Scientist: The target is a STAS/SEC14 domain-containing protein from Pseudomonadota: MITLETRDNRVEATVFGEFTLADFRAFEEQIEYANRFHGPVRLLLDLRQMISYTIDVAWEELKFTRAHPDAFDRIAILTDDDWLMWIAWIERFFVHAEIRTFTDEDAARAWLDEPATNAAD

The starting design is an 89-residue minibinder: SKAEDKAAQTMLEQFLFMVELMKKLAENFPELMAEIEDVEADLLKHREQLQSGEKSASEILPLKEEIYKRLGPIRKKIQAAWAEEAANQ

Predicted starting complex, target first:
């Protein structure tokens, strides 16, 4: 089961129990909607209550992020699991968004609330 | 212990999950596929050895960091291969 909240370019997703293909399709639709009306999304993805995550869902997620490299500005992933942190690291090489993993929700929210960096290139 | 055995089994299943994703990403890159399959073969051997009792959880759990060190460079090569292919499209 997934819960989704959208406000401007912020999307907050929480997964409870099984993360299903139907849950991923709902998430995908919400990102596409937010992106259309508000530009690149800042995502809070809370996986702390996720019990099951299948290879089929993971593959669909990777295909989505690869096909939409500019859909996200920042992705904050809340998890205590090392292997989910490693999976998130794979995505970092395929998308332009900054991806960070957090165990502390307040730290994740603070990072998503930070203004854009104005570093000169 | 029973908790350690479960942790070792879970670790191996998680790496096999990661390997399966990497194989999907590398299906058109034979050299990368071969590198991934070498890691997969070792993981399958470790799982078999744990299940048979040939290796204990205390022998399997320390392999976590070594396996990450093997997968890291392959992941970077996959990223580079995908970036190069996209640039040529």
């Amino acid at each position: 089961m997934i819960t989704l909240e959208t406000r401007d370019n912020r999307v907050e997703a929480t997964v409870f129990g099984e993360f299903t293909l139907a849950d991923f399709r709902a998430f995908e639709e919400q990102i596409e909607y937010a992106n259309r009306f508000h530009g690149p999304v800042r995502l809070l993805l809370d996986l702390r209550q996720m019990i099951s995550y299948t290879i089929d869902v993971a593959w669909e997620e990777l295909k989505f992020t690869r096909a939409h490299p500019d859909a996200f500005d920042r992705i904050a992933i809340l998890t205590d699991d090392d292997w989910l942190m490693w999976i998130a690291w794979i995505e970092r090489f395929f998308v332009h968004a900054e991806i960070r993993t957090f165990t502390d929700e307040d730290a994740a929210r603070a990072w998503l609330d930070e203004p854009a960096t104005n570093a000169a290139d | 212990s029973k908790a350690e055995d479960k942790a070792a089994q879970t670790m191996l299943e998680q790496f096999l999950f990661m390997v399966e994703l990497m194989k999907k990403l590398a299906e058109n890159f034979p050299e990368l596929m071969a590198e991934i399959e070498d890691v997969e073969a070792d993981l399958l051997k470790h799982r078999e050895q744990l299940q048979s009792g040939e290796k204990s959880a205390s022998e399997i759990l320390p392999l976590k960091e070594e396996i990450y060190k093997r997968l890291g460079p392959i992941r970077k090569k996959i990223q580079a291969a995908w970036a190069e292919e996209a640039a040529n499209q």

Where do they meet?

Colleague: The binder's first and third helices lie against a mostly helical, hydrophobic target surface that includes Ile55, Trp59, Trp83, Trp86, Ile87, Trp89, Ile90, Phe93 and Phe94. The target's Arg66, Asp81 and Asp82 add charges to the site. All structures and binding effects here are computed, not measured.

Scientist: What does Q14R do in the first helix?

Colleague: It outperforms the start in silico and becomes the baseline. Binder Gln14 only rests against target Trp83. Arginine keeps that contact, adds a backbone hydrogen bond with Trp83 and forms a salt bridge with target Asp81, so its length and positive charge probably suit this spot.

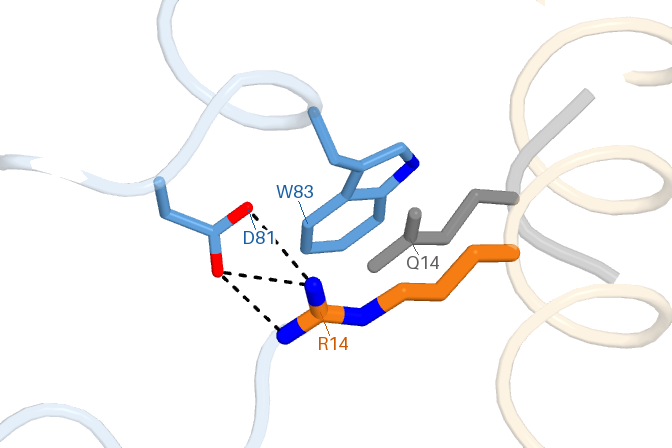
Q14R, with the old side chain gray, the new one orange and target Asp81 and Trp83 blue. Here and below, any dashes link polar atoms that lie close in one sampled model; the discussion ignores those that don't recur across predictions.

Scientist: What about F17Y?

Colleague: Predicted binding is far weaker. Binder Phe17 nestles among target Tyr53, Thr54, Ile55, Ala58, Trp83 and Ile87. An added hydroxyl may be hard to accommodate in such nonpolar surroundings, but this design has no reliable placement to inspect.

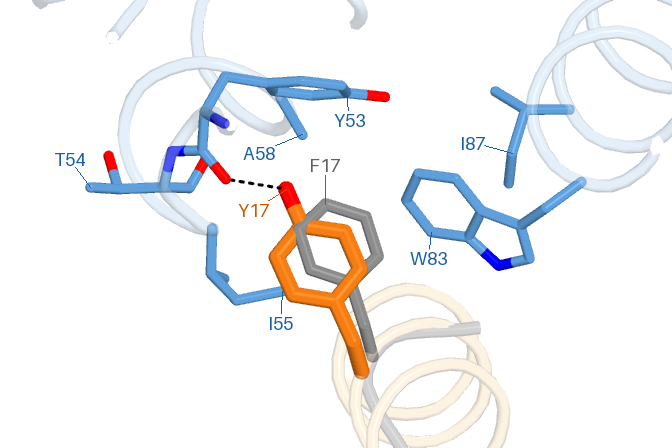
F17Y among target Tyr53, Thr54, Ile55, Ala58, Trp83 and Ile87.

Scientist: And F17Y together with R75Q, in the third helix?

Colleague: That pair underperforms the baseline in silico. Binder Tyr17 hydrogen-bonds to the backbone of target Ala58 but lacks phenylalanine's contacts with Tyr53 and Thr54. Binder Arg75 lies along target Trp86, Trp89 and Ile90 and bonds to the Trp86 backbone, whereas the shorter glutamine reaches only Trp89. Either substitution could be responsible.

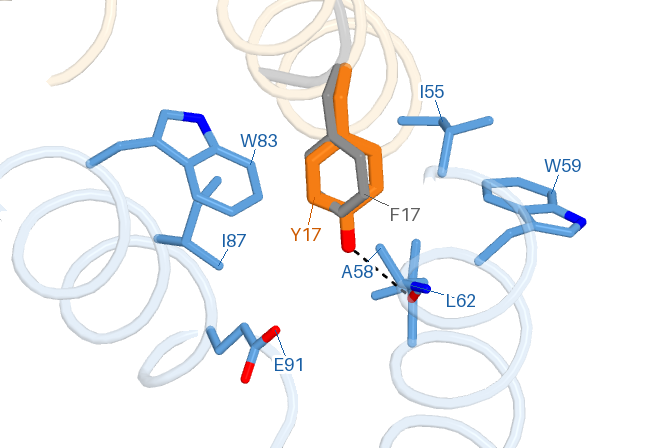
F17Y near target Ile55, Ala58, Trp83 and Ile87, with the old binder laid onto the new pose.

Scientist: How does M22W with G72E fare?

Colleague: It weakens predicted binding. Binder position 22 meets target Trp86 with either side chain, and position 72 only grazes it before and after. The extra bulk finds no new partner, while binder Phe17 loses target Ile87 and binder Arg75 loses its hydrogen bond. The two substitutions' effects can't be separated.

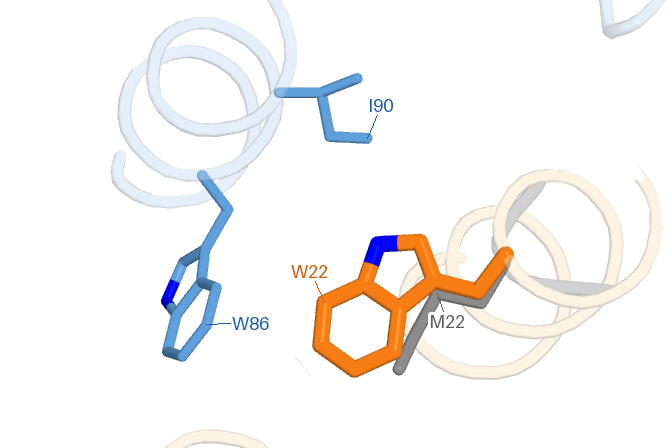
M22W beside target Trp86 and Ile90.

Scientist: What happens with L25F?

Colleague: The design underperforms in silico. Binder Leu25 touches target Trp59 and Phe94; phenylalanine keeps Phe94 but trades Trp59 for Leu62 and Ile90. The rigid ring may fit less comfortably, though the contacts alone don't explain the result.

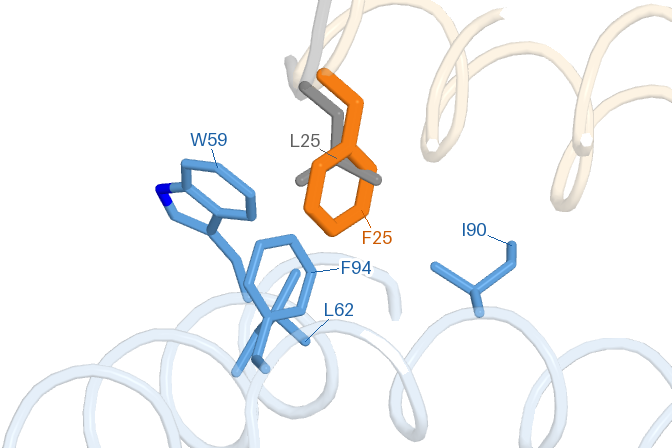
L25F with target Trp59, Leu62, Ile90 and Phe94.

Scientist: And F17S?

Colleague: Predicted binding drops sharply, and no dependable complex emerges. A small, polar serine presumably can't fill the space that binder Phe17 occupies between target Ile55, Trp83 and Ile87.

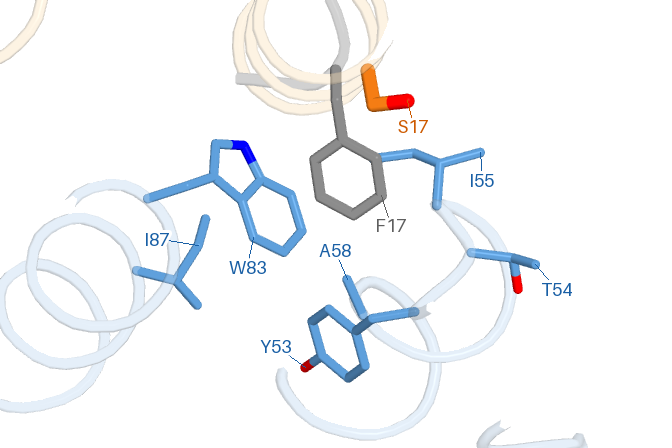
F17S amid target Tyr53, Thr54, Ile55, Ala58, Trp83 and Ile87.

Scientist: What does M18H do, one position along?

Colleague: Binding is predicted to be weaker. In the baseline, binder Met18 lies against target Trp83 and Trp86. Histidine touches Trp86 and Ile87 instead, and binder Met22 loses its contact with Trp86. A polar ring may be a poorer match here than a flexible, nonpolar chain.

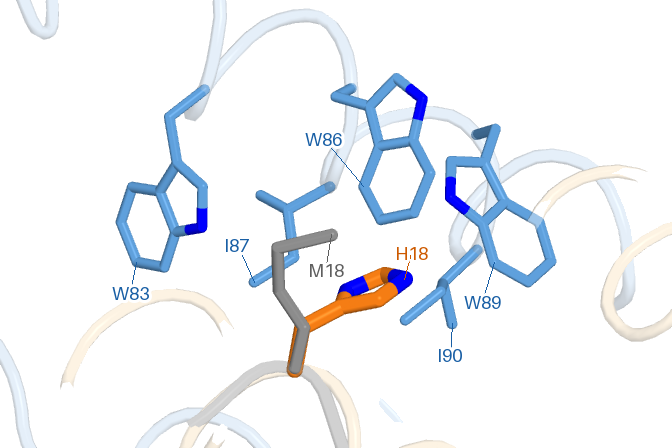
M18H near target Trp83, Trp86, Ile87, Trp89 and Ile90.

Scientist: And M18F?

Colleague: It also underperforms in silico. Phenylalanine contacts target Trp86 and Ile90 but gives up Trp83. Binder Met22 again leaves Trp86, and binder Arg14 loses its hydrogen bond. Since both rings fall short, methionine's shape and flexibility seem to matter beyond hydrophobicity.

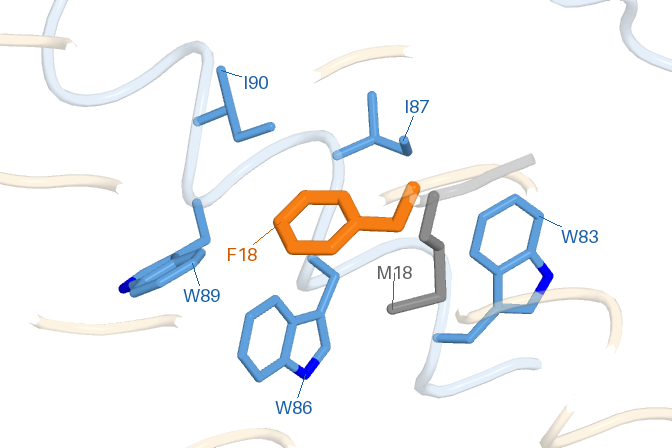
M18F alongside target Trp83, Trp86, Ile87, Trp89 and Ile90.

Scientist: How about F17L with R75M?

Colleague: Predicted binding is weaker than the baseline's. Of the target residues around binder Phe17, leucine retains only Ile55 and Trp83. Binder Met75 keeps target Trp89 but exchanges Trp86 and Ile90 for Phe93 and Phe94, without arginine's hydrogen bond. Thinner packing at position 17 is a plausible cause, though it isn't isolated.

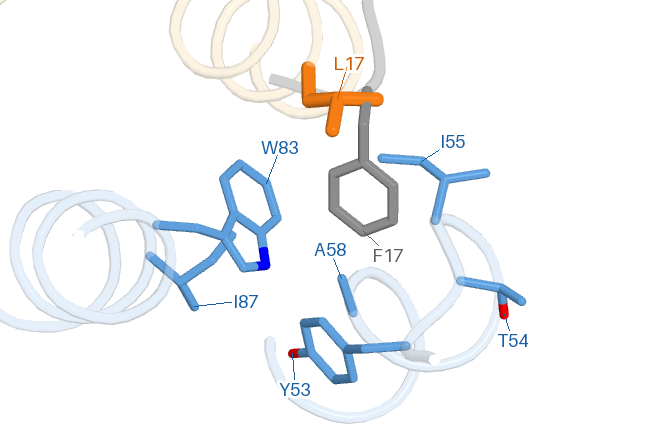
F17L with target Tyr53, Thr54, Ile55, Ala58, Trp83 and Ile87.

Scientist: What comes of R14E plus F17I?

Colleague: It underperforms by a wide margin in silico, with no trustworthy binding geometry. Binder Glu14 would put a negative charge near target Asp81, where arginine forms a salt bridge, and binder Ile17 lacks phenylalanine's broad ring. Both could contribute.

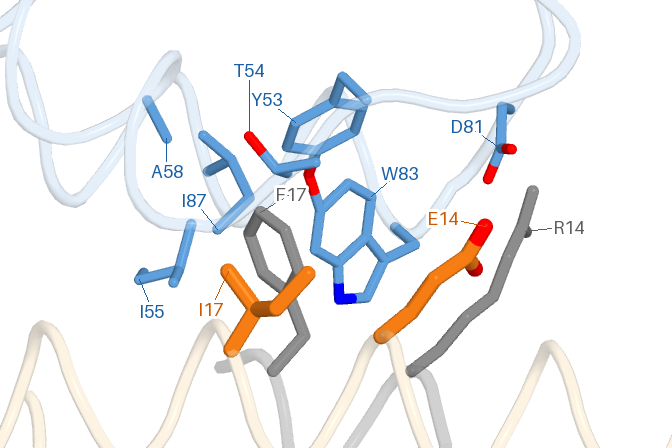
R14E and F17I near target Ile55, Ala58, Asp81, Trp83 and Ile87.

Scientist: And F17M with G72I?

Colleague: Predicted binding is again much weaker, and the binder's placement is uncertain. Methionine may not replace the aromatic packing of binder Phe17, while isoleucine adds bulk where binder Gly72 just skims target Trp86. Neither can be blamed alone.

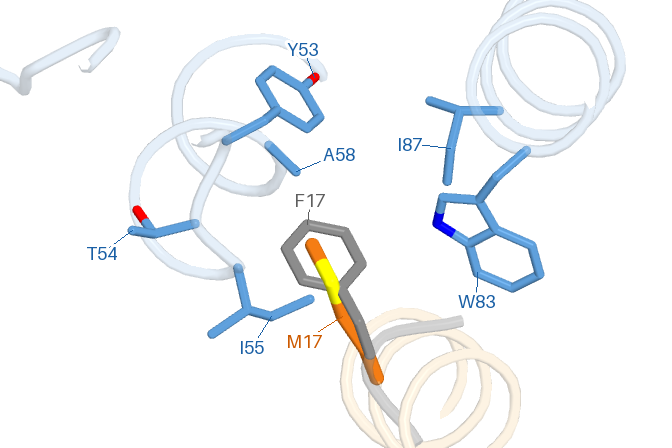
F17M beside target Tyr53, Thr54, Ile55, Ala58, Trp83 and Ile87.

Scientist: What does R14P give?

Colleague: Weaker predicted binding. Proline still touches target Trp83, but the hydrogen bond and the salt bridge to target Asp81 are gone. It may also strain the binder's first helix. The baseline still carries only Q14R.

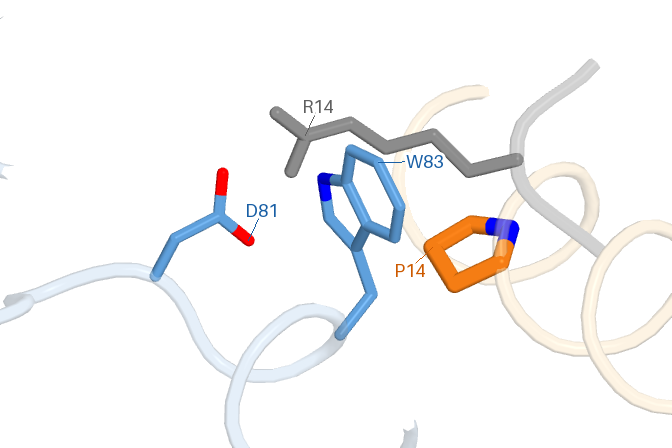
R14P next to target Asp81 and Trp83.

Scientist: How about K24E with Q79V?

Colleague: This design outperforms the baseline in silico, and both substitutions carry forward. Binder Glu24 keeps lysine's contact with target Trp59 and adds a salt bridge to target Arg66. Binder Val79 keeps glutamine's contact with target Trp89 but not Phe93. Elsewhere, binder Leu21 gains target Ile87 and Ile90, while binder Lys64 loses its salt bridge to target Asp82. The charge match at position 24 is an appealing explanation, but neither substitution appears alone.

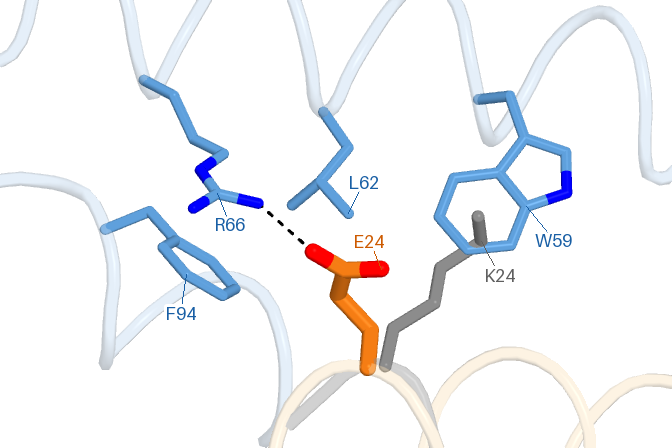
K24E near target Trp59, Leu62, Arg66 and Phe94, with the old binder overlaid on the new pose.

Scientist: What about E24V with R75V?

Colleague: Predicted binding is far weaker. Binder Val24 touches target Phe94 but loses Trp59 and the Arg66 salt bridge. Binder Val75 still meets target Trp86 and Trp89, and removes a positive charge near target Arg92. Any relief from that is apparently outweighed, perhaps by the lost bridge or by valine's poor fit in helices.

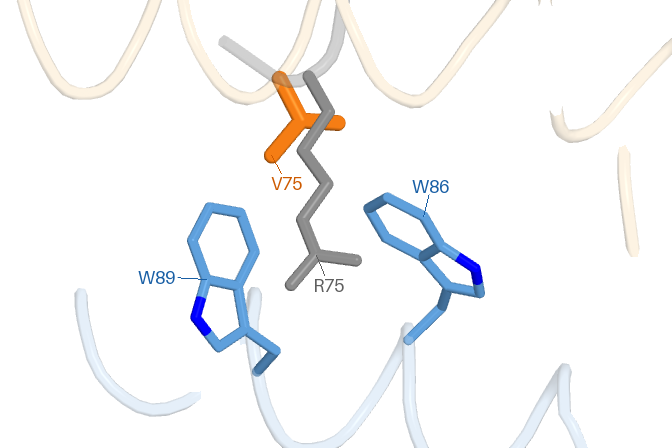
R75V beside target Trp86 and Trp89.

Scientist: And A3E, near the binder's amino terminus?

Colleague: It underperforms in silico. Neither alanine nor glutamate makes a lasting target contact there. Binder Ile78 and Val79 come away from target Trp89, and Ile78 from Phe93 too, but the contacts don't reveal why.

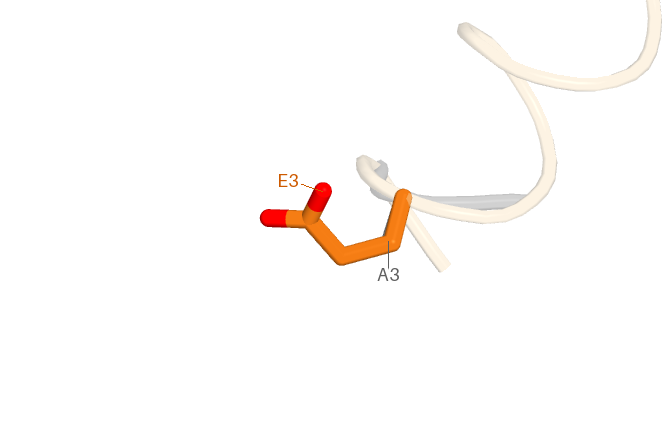
A3E, with the old binder laid onto the new pose and no target residue close enough to draw.

Scientist: What does I78L do in the third helix?

Colleague: Predicted binding is stronger, making this the baseline. Binder Ile78 rests on target Trp89 and Phe93, whereas leucine only brushes Trp89. Meanwhile binder Phe17 trades target Tyr53 and Thr54 for Trp59 and Leu62, and binder Leu21 trades target Ile55 for Leu62. The benefit may therefore be indirect, through how the first helix settles.

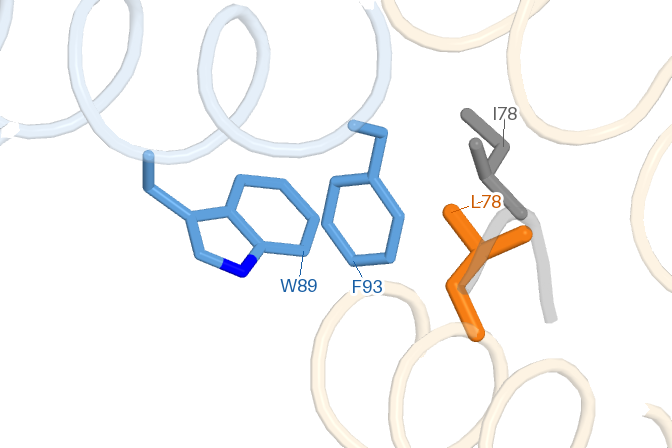
I78L with target Trp89 and Phe93.

Scientist: And L25E with G72E?

Colleague: That design underperforms heavily in silico. Binder Leu25 now sits among target Trp89, Ile90, Phe93 and Phe94. Glutamate gains a salt bridge to target Arg66 but loses Trp89 and Phe93, while binder Glu72 presses on target Trp86, which glycine hardly reaches. Placing charges against hydrophobic surface probably costs more than the bridge returns, though each substitution's share is unknown.

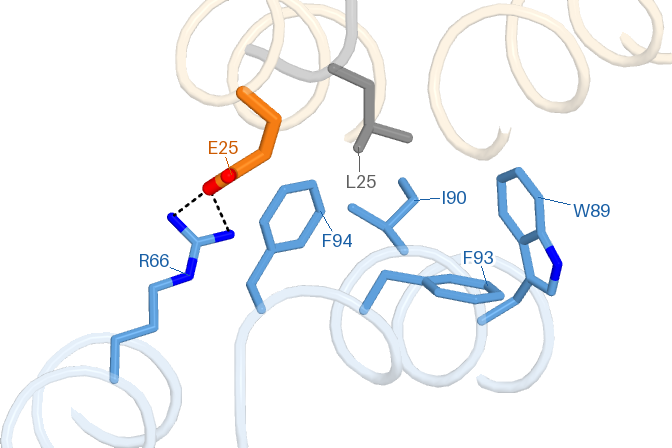
L25E among target Arg66, Trp89, Ile90, Phe93 and Phe94.

Scientist: Which design is best overall?

Colleague: The one carrying Q14R, K24E, I78L and Q79V, with a confidently modelled interface and far stronger predicted binding than the start: SKAEDKAAQTMLERFLFMVELMKELAENFPELMAEIEDVEADLLKHREQLQSGEKSASEILPLKEEIYKRLGPIRKKLVAAWAEEAANQ

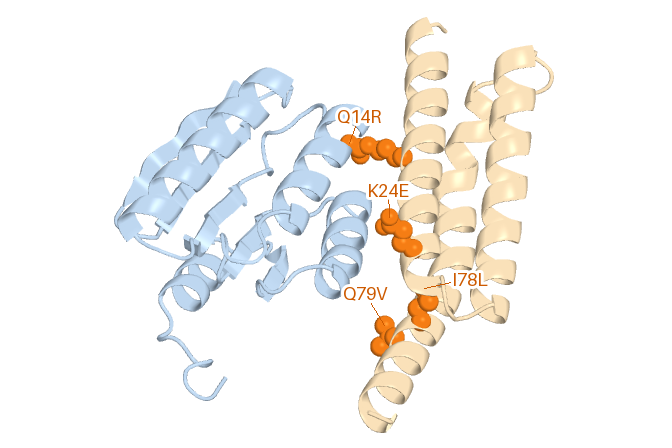
The final complex, with the target pale blue, the binder pale orange and side chains that differ from the start as orange spheres.

Scientist: So what does this target want from a binder?

Colleague: The predictions favor a hydrophobic face on the binder's first helix. That means phenylalanine at 17 against target Ile55, Trp83 and Ile87, flexible methionine at 18 against target Trp83 and Trp86, and leucines at 21 and 25 covering the surface around target Ile90. Matching charges flank that face: binder Arg14 for target Asp81, and binder Glu24 for target Arg66.

On the binder's third helix, Tyr68, Leu71 and Arg75 cover target Trp86, Val79 meets target Trp89, and Trp82 meets target Phe93. Leucine is preferred to isoleucine at 78.

Above all, the predictions argue against replacing binder Phe17, even with tyrosine. They also disfavor rings at 18 or 25 and the loss of Arg14. With less certainty, since the evidence comes from paired substitutions, they favor keeping Glu24 and Arg75 and avoiding glutamate at 25 or 72, next to the target's aromatic patch.